# Fitting an antibody to the sheet face of HPr

How does an antibody grip an exposed β-sheet that mixes polar, charged and hydrophobic side chains? Every polar group it covers gives up water and needs something in return. This is the problem posed by our target, the phosphocarrier protein HPr.

Target sequence: MTARTVTLGSKSGLHARPAAMFVQKAKSFQSQISLSKNDKTVNGKSILSVISLGALKGDQVLLQTNGEDADAALENLAGLLEQDLG

Starting antibody Fv: VH: EVQLVQSGAEVKKPGASVKVSCKASGYTFSVSTLHWVRQAPGQGLEWIGGIHPILGTTKYRQKFQGRVTMTADTSTSTVYMELSSLRSEDTAVYYCARMEFIMDGDIIRLKEAVWGQGTLVTVSS VL: DVQVTQSPSSLSASVGDRVTITCRSSQSALDDDGQNQLSWYLHKPGKAPQLLIYEASFRASGVPDRFSGSGSGTDFTLTISSLQPEDFATYYCMQRRDGSWTFGQGTKVEIK

The predicted pose of the binder on its target:
């Protein structure tokens, strides 16, 4: 299992298009993917769950990955979260 | 299997501080907030607060604001709770606890709750 | 701000009795995923609290089927269908909301 704290870069936070892009990319990995903000943890492969996190630009979220491709998933998804995707 | 092991019993005088540790071991799907709960003699369970050990975010019950500080050391998987300005009413057994979650389809569900063994803190003059 | 009230505060019962404890919250226990963040615990002196019921109605691992939970939103019930000698203890409901835990005041179940 690998983990990284990431500061969200997208102006819309983790909503709408940024959330859809994250989930689509997360589904490409075999690993289990989770995101946490404060006391809430959600499945990173579920669009409704990711949106429900309510994460905004500048929020710190914890990205966790677990599985054979966990390192690749962490690096790719952390990068996506840090970018400004709108 | 997750286990929470707490530091040993403490005897303190009024006005002092106490720092109780809670060391986590074992594997979990995701690291979750660790909470502190106490029970004074003859009283019910009372939540003190929680800390996310990686994010460092804390939330304290208003009653304890200004007297409690929770910290985490990720390198040792240990969370600490420090309670200051102790009074006789703070005599209690202090527990650390956390929820263990699993992925169930699209939903993350509670699987179990894990509690430490408890730490007796006695405040007496 | 969440206030959680249990009823009754105590009760006396005999082995074999059906016991019902209620829990009422000032704020809904439903989370964003539609799950009730309401748990029931059993607590005996000198022991850590034991999880009985999570998410209002699910039994925790190893908990006998005589324990059942029901309810949603603000009103919840724990039922013990046939009280056993080991069930004399204090029972707590606990709500998770916005990162906070709120315990009910407890219900002491005593031998009659």
């Amino acid at each position: 299992m690998t983990a990284r704290t990431v500061t969200l870069g997208s102006k819309s936070g983790l909503h709408a298009r940024p959330a859809a892009m994250f989930v689509q990319k997360a589904k490409s990995f075999q690993s289990q993917i989770s995101l946490s903000k404060n006391d809430k943890t959600v499945n990173g492969k579920s669009i409704l769950s990711v949106i429900s996190l309510g994460a905004l630009k500048g929020d710190q979220v914890l990205l966790q990955t677990n599985g054979e491709d966990a390192d690749a998933a962490l690096e790719n998804l952390a990068g996506l979260l840090e970018q400004d995707l709108g | 299997e997750v286990q929470l092991v707490q530091s040993g019993a403490e005897v303190k005088k009024p006005g002092a501080s106490v720092k109780v540790s809670c060391k986590a071991s074992g594997y979990t799907f995701s690291v979750s907030t660790l909470h502190w709960v106490r029970q004074a003699p003859g009283q019910g369970l009372e939540w003190i607060g929680g800390i996310h050990p990686i994010l460092g975010t804390t939330k304290y019950r208003q009653k304890f604001q200004g007297r409690v500080t929770m910290t985490a050391d990720t390198s040792t998987s240990t969370v600490y709770m420090e309670l200051s300005s102790l009074r006789s009413e703070d005599t209690a057994v202090y527990y650390c606890a956390r929820m263990e979650f699993i992925m169930d389809g699209d939903i993350i569900r509670l699987k179990e709750a894990v509690w430490g063994q408890g730490t007796l803190v006695t405040v007496s003059s | 701000d969440v206030q959680v009230t249990q009823s009754p505060s105590s009760l006396s019962a005999s082995v074999g009795d059906r016991v019902t404890i209620t829990c009422r919250s000032s704020q809904s226990a439903l989370d964003d995923d539609g799950q009730n963040q309401l748990s029931w615990y059993l607590h005996k002196p000198g022991k850590a609290p034991q999880l009985l019921i999570y998410e209002a109605s699910f039994r925790a691992s190893g908990v006998p089927d005589r324990f059942s939970g029901s309810g949603s939103g603000t009103d919840f019930t724990l039922t013990i269908s046939s009280l056993q000698p080991e069930d004399f203890a204090t029972y707590y409901c606990m709500q998770r909301r916005d990162g906070s835990w709120t315990f009910g005041q407890g219900t002491k179940v005593e031998i009659k």

All structures and outcomes here come from computation, and none from experiment. Binder residues carry H: or L: for the heavy or light chain, while target residues have no prefix. Numbering runs sequentially along each chain. Each variant is built from, and compared with, the incumbent, the best design so far.

## 1. H:F29R

Problem: Is H:F29R, in CDR-H1, an upgrade?

Solution: Yes, a predicted upgrade, and it becomes the incumbent. Phenylalanine lies against Q32 and S34, whereas arginine only grazes M1 and N66. Meanwhile H:L55 gains contact with S36, H:T57 with N38, and H:F101 with S34. Removing the ring may let other loops settle onto the sheet.

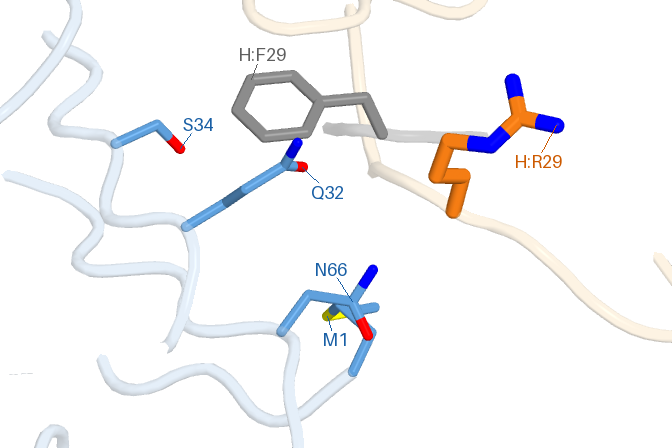
H:F29R near target M1, Q32, S34 and N66, with the old side chain gray, the new one orange and the target's residues blue. Throughout, dashed lines are the polar contacts of just the one model drawn; a bond that most other predictions lack is treated as absent in the text.

## 2. H:M103T, H:I108S and L:G99Y

Problem: Do H:M103T and H:I108S in CDR-H3, with L:G99Y in CDR-L3, make the binder less effective?

Solution: Yes, far less effective by prediction, so the incumbent stays. There, H:M103 covers Q32, I33, S34 and N43, H:I108 rests on T41, V42 and N43, and L:G99 brushes D39. The variant cannot be placed reliably. Small polar residues may sacrifice packing, or tyrosine may crowd the interface, but we cannot separate these effects.

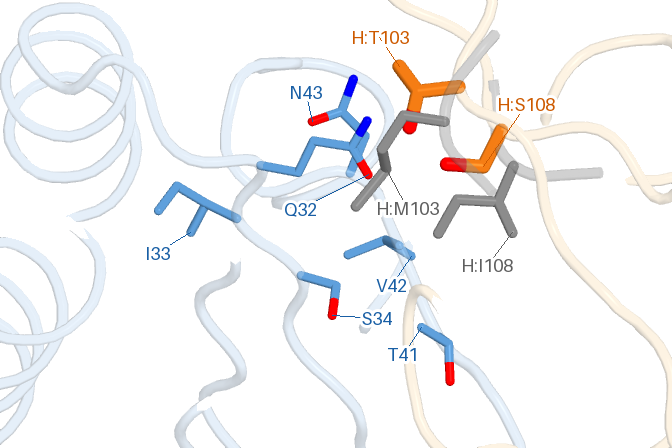
H:I108S and H:M103T with target Q32, I33, S34, T41, V42 and N43.

## 3. H:H52Q

Problem: Does H:H52Q, in CDR-H2, improve complementarity with the target?

Solution: No, predicted binding worsens greatly, and the change is dropped. Histidine only skims N38 and L62, yet with glutamine no dependable binding arrangement emerges. Such light contacts do not explain the loss; perhaps the ring supports the loop's shape.

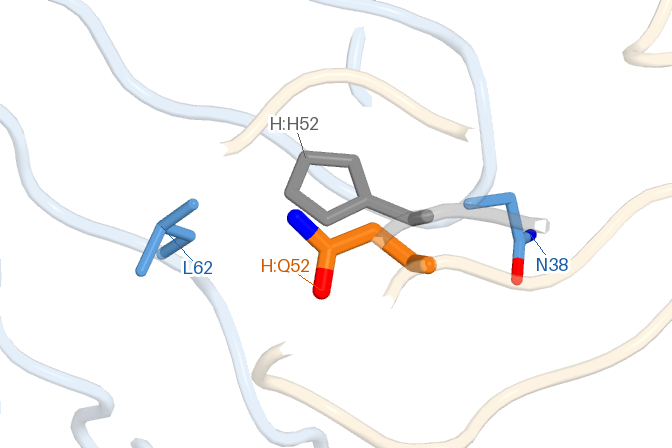
H:H52Q beside target N38 and L62.

## 4. L:W101R

Problem: In the model, does L:W101R, in CDR-L3, tighten or loosen the complex?

Solution: It tightens the modelled complex and is carried forward. Neither side chain touches the target consistently. Elsewhere H:T33 comes to rest against D39, while H:G105 loses its backbone hydrogen bond to N43 and H:D106 leaves S46. The benefit seems indirect, and these shifts do not clearly account for it.

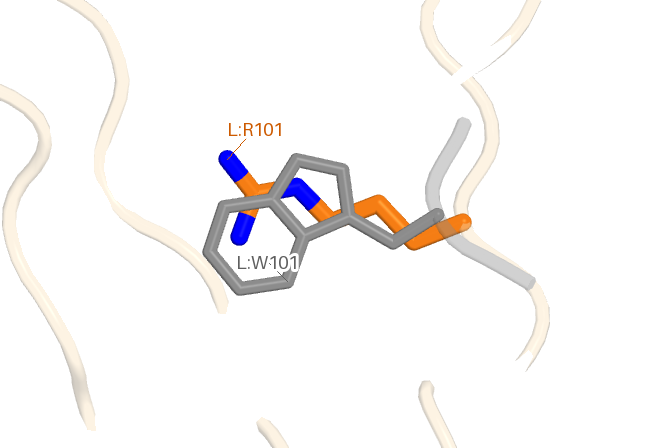
L:W101R, with no target residue close enough to draw.

## 5. H:L110E

Problem: Is H:L110E, in CDR-H3, an upgrade?

Solution: No, more of a sidegrade in the prediction, so leucine stays. It has no lasting target contact, and glutamate just reaches D39 and T41. A carboxylate at the rim can presumably remain in water, gaining and costing little.

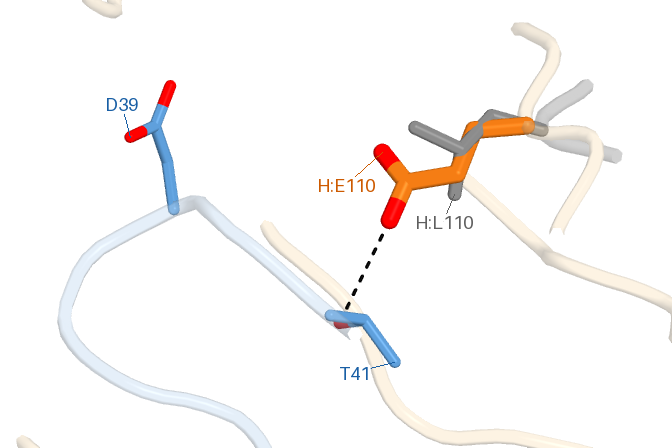
H:L110E near target D39 and T41.

## 6. H:M103W

Problem: Does H:M103W, in CDR-H3, render the binder less effective?

Solution: No, it is predicted to be more effective, giving a new incumbent. Tryptophan keeps methionine's contacts with Q32, I33 and N43, though not S34. H:V31 now meets L62 and H:T57 hydrogen-bonds to N38, while L:G99 loses its backbone hydrogen bond to D39. A broad, rigid indole may seat on the sheet better than flexible methionine.

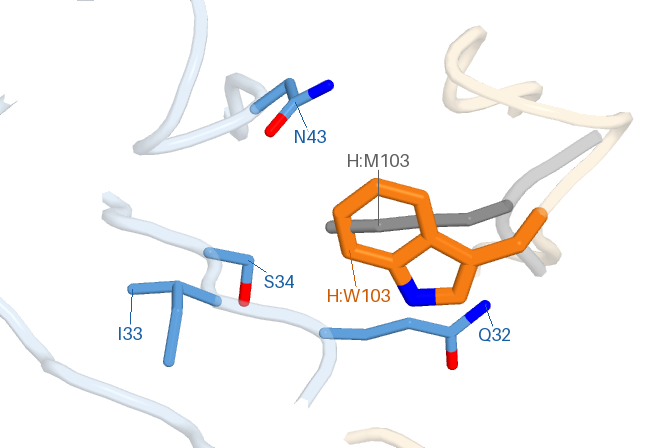
H:M103W with target Q32, I33, S34 and N43.

## 7. H:L110E on the new incumbent

Problem: With H:W103 in place, does H:L110E improve complementarity?

Solution: No, computed binding worsens, and the incumbent stands. Glutamate again brushes D39 and T41, where leucine makes no regular contact. H:W103 picks up S34, but H:V31 leaves L62 and H:T57 loses its hydrogen bond to N38. Repulsion from D39 might disturb this particular fit, which would explain why one change fares differently in two backgrounds.

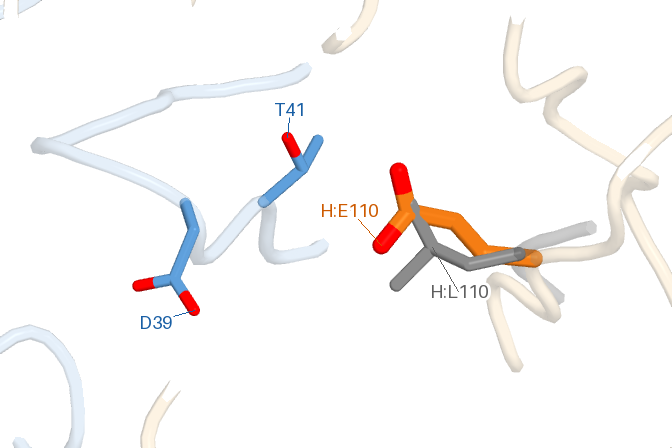
H:L110E alongside target D39 and T41.

## 8. H:W103L

Problem: Does H:W103L, in CDR-H3, tighten or loosen the modelled complex?

Solution: It loosens the modelled complex greatly, so tryptophan stays. Leucine reaches Q32 and N43 but misses I33. Although L:G99 regains its backbone bond to D39, H:V31 loses L62, H:L55 loses Q60, and H:T57 no longer hydrogen-bonds to N38. Hydrophobicity alone seems insufficient: both methionine and tryptophan extend to I33, suggesting that reach matters.

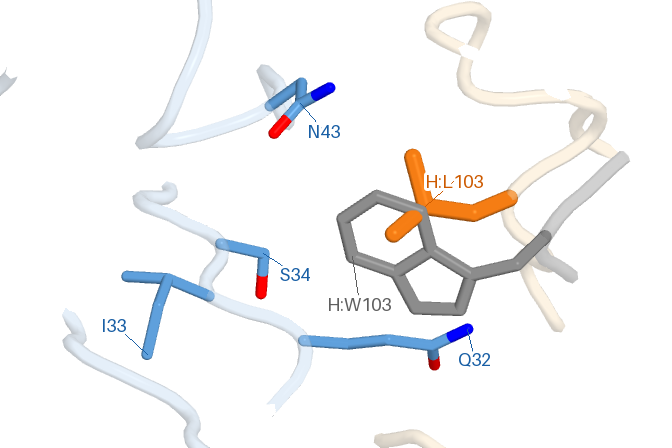
H:W103L with target Q32, I33, S34 and N43.

## 9. L:D32S

Problem: Is L:D32S, in CDR-L1, an upgrade?

Solution: No, a predicted sidegrade, and aspartate remains. Its salt bridge with K40 becomes a hydrogen bond from serine, and L:R96 gains a hydrogen bond to the backbone of D39. The charge pair appears replaceable, perhaps because water competes well for exposed charges.

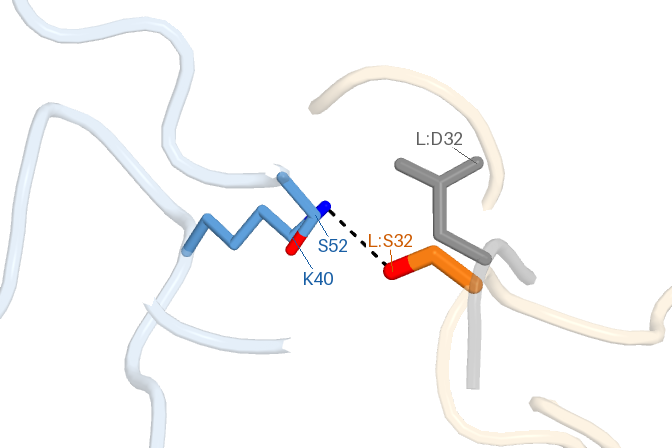
L:D32S near target K40 and S52.

## 10. H:V31I, L:D32W and L:N36Q

Problem: Do H:V31I in CDR-H1, with L:D32W and L:N36Q in CDR-L1, leave the binder less effective?

Solution: No, more effective in the model, and all three are carried forward. Isoleucine keeps valine's L62 contact and backbone hydrogen bond to Q64, and adds packing against M1 and Q64. L:W32 trades the salt bridge for contact with K40 and the helix residues L48, S49 and S52. Position L:36 has no regular partner before or after, and L:G99 recovers its backbone bond to D39. Burying more surface plausibly helps, though no single change can take the credit.

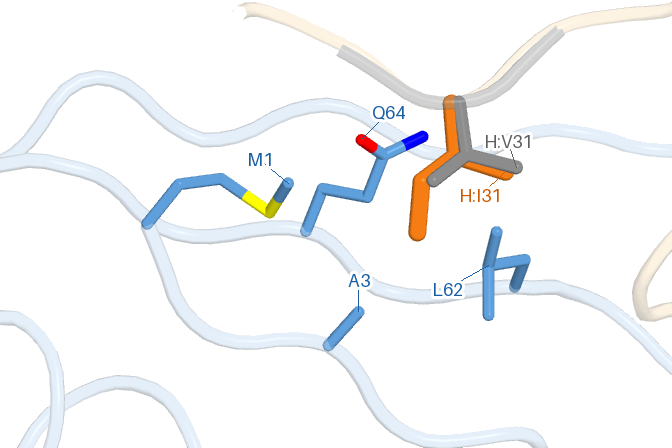
H:V31I with target M1, A3, L62 and Q64.

## 11. H:T33I, H:I54V and H:L110K

Problem: Do H:T33I, H:I54V and H:L110K, one in each heavy-chain CDR, improve complementarity?

Solution: No, predicted binding worsens, and none is kept. H:I33 still meets D39, H:V54 still meets L62, and H:K110, like leucine, finds no steady partner. H:L55 swaps Q60 for S36, and H:F101 loses S34 and Q64 as H:W103 gains S34. Removing a hydroxyl beside charged D39 or displacing H:F101 could be costly, but the cause is unresolved.

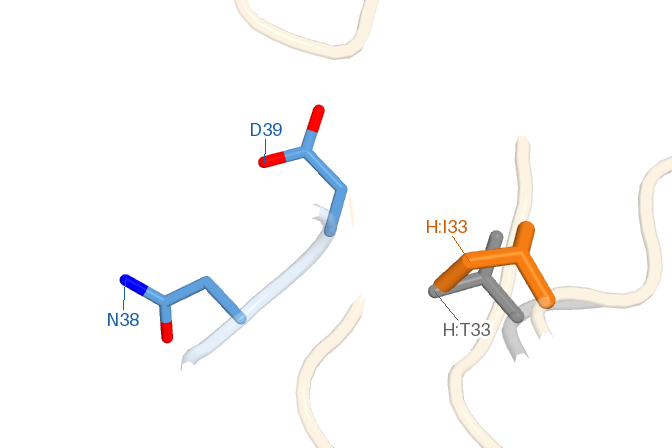
H:T33I beside target N38 and D39.

## 12. H:I31V, H:W103L and H:D106G

Problem: Do H:I31V in CDR-H1, with H:W103L and H:D106G in CDR-H3, tighten or loosen the complex?

Solution: They are predicted to loosen it severely, and are dropped. In the incumbent, H:I31 covers M1, L62 and Q64; H:W103 lies over Q32, I33 and N43 and hydrogen-bonds to Q32; and H:D106 makes a backbone hydrogen bond to N43. The variant yields no trustworthy arrangement to compare. Variant 8 makes H:W103L a likely contributor, and glycine may also slacken the loop.

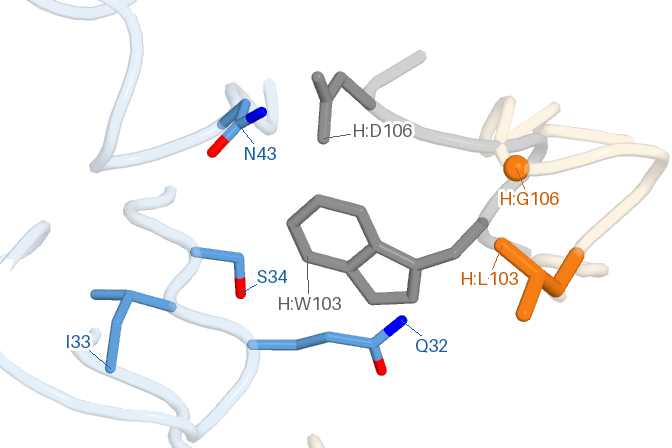
H:W103L and H:D106G, with the variant laid onto the earlier design's pose, near target Q32, I33, S34 and N43.

## 13. H:R29I

Problem: Is H:R29I, in CDR-H1, an upgrade?

Solution: No, a large predicted downgrade, so arginine stays. Both side chains merely graze M1, but H:L55 loses contact with K37 and H:T57 with N38. Arginine has now outdone both phenylalanine and isoleucine, suggesting that this position suits a water-loving residue and influences how CDR-H2 sits. Its own contacts do not explain the effect.

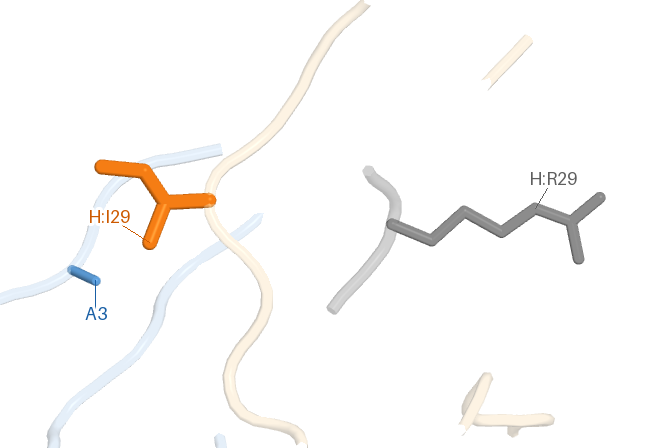
H:R29I near target A3, with the old binder laid onto the new pose.

## 14. H:I31V, H:F101R and L:W32S

Problem: Do H:I31V in CDR-H1, H:F101R in CDR-H3 and L:W32S in CDR-L1 make the binder less effective?

Solution: Yes, far less effective by computation, and the incumbent holds. Valine keeps only the backbone bond to Q64. Phenylalanine's spread over S34, T41 and Q64 shrinks to an arginine hydrogen bond with S34, and L:S32 hydrogen-bonds to K40 but leaves the helix. Gains elsewhere, from H:T33 bonding to D39, H:W103 meeting S34 and H:D106 meeting S46, do not compensate. Taken together, these hydrogen bonds seem a poor exchange for broad packing.

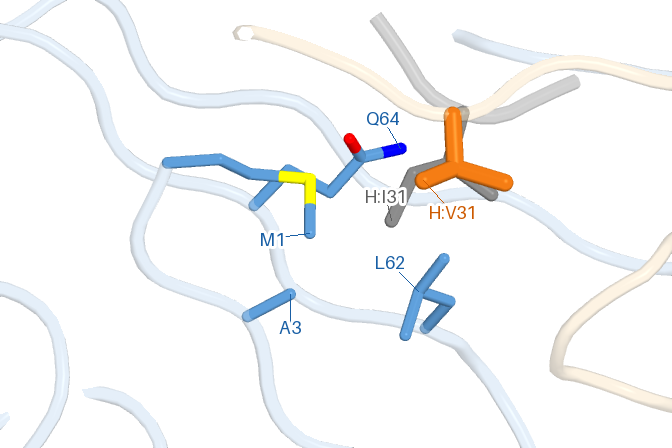
H:I31V with target M1, A3, L62 and Q64.

## 15. H:F101R, H:I108L and L:R101Y

Problem: Do H:F101R and H:I108L in CDR-H3, with L:R101Y in CDR-L3, improve complementarity?

Solution: No, expected binding worsens sharply, and the variant is discarded. In the incumbent, H:F101 covers S34, T41 and Q64, H:I108 lies along T41, V42 and N43, and L:R101 has no consistent partner. The variant has no reliable placement. H:F101R appears in two large losses, which is suggestive, but it is never tested alone.

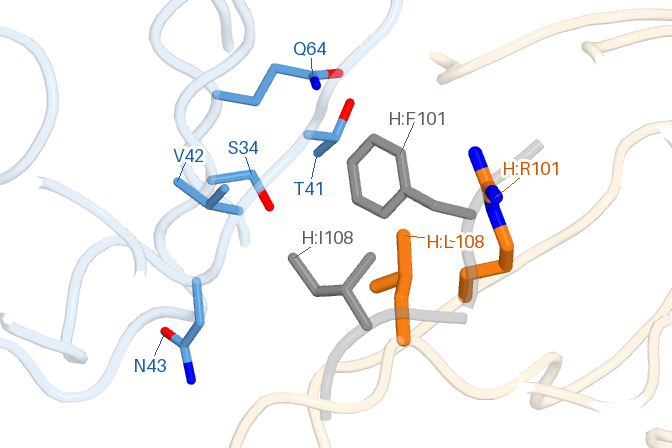
H:I108L and H:F101R with target S34, T41, V42, N43 and Q64.

## What HPr wants from a binder

The best design overall is variant 10: VH: EVQLVQSGAEVKKPGASVKVSCKASGYTRSISTLHWVRQAPGQGLEWIGGIHPILGTTKYRQKFQGRVTMTADTSTSTVYMELSSLRSEDTAVYYCARMEFIWDGDIIRLKEAVWGQGTLVTVSS VL: DVQVTQSPSSLSASVGDRVTITCRSSQSALDWDGQQQLSWYLHKPGKAPQLLIYEASFRASGVPDRFSGSGSGTDFTLTISSLQPEDFATYYCMQRRDGSRTFGQGTKVEIK

It carries H:F29R, H:V31I, H:M103W, L:D32W, L:N36Q and L:W101R. It is predicted to bind far better than the starting design, and its interface is modelled with confidence.

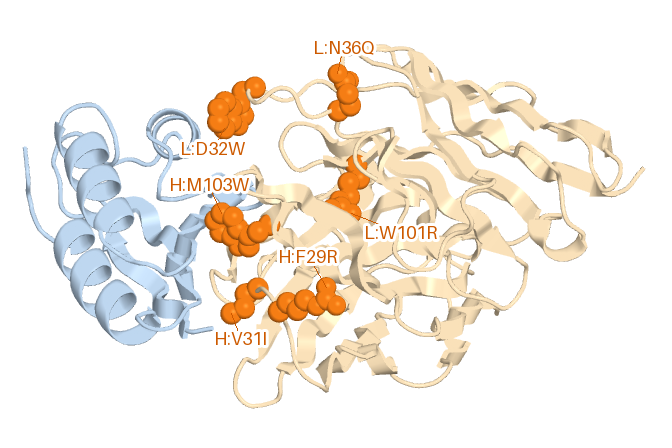
The whole final complex, with the target pale blue, the binder pale orange and the side chains that differ from the start as orange spheres.

The predictions favor broad side chains laid across the sheet. The clearest case is tryptophan at H:103, over Q32, I33 and N43. Evidence from grouped changes also supports aromatic H:F101 over S34, T41 and Q64, branched H:I108 along T41 to N43, H:I31 against M1, L62 and Q64, and L:W32 spanning K40 and the helix. H:I54 and H:L55 add hydrophobic cover for L62.

Around this packing, H:T57 hydrogen-bonds to N38, and backbone hydrogen bonds link H:I31 to Q64, H:D106 to N43 and L:G99 to D39. The predictions also favor arginine at H:29 and L:101 and histidine at H:52, despite little or no direct contact.

They disfavor leucine at H:103, the hydrophobic residues tried at H:29, glutamine at H:52, and exchanging several packing residues for polar ones at once. Adding charge at H:110 brings no predicted benefit in any variant tried.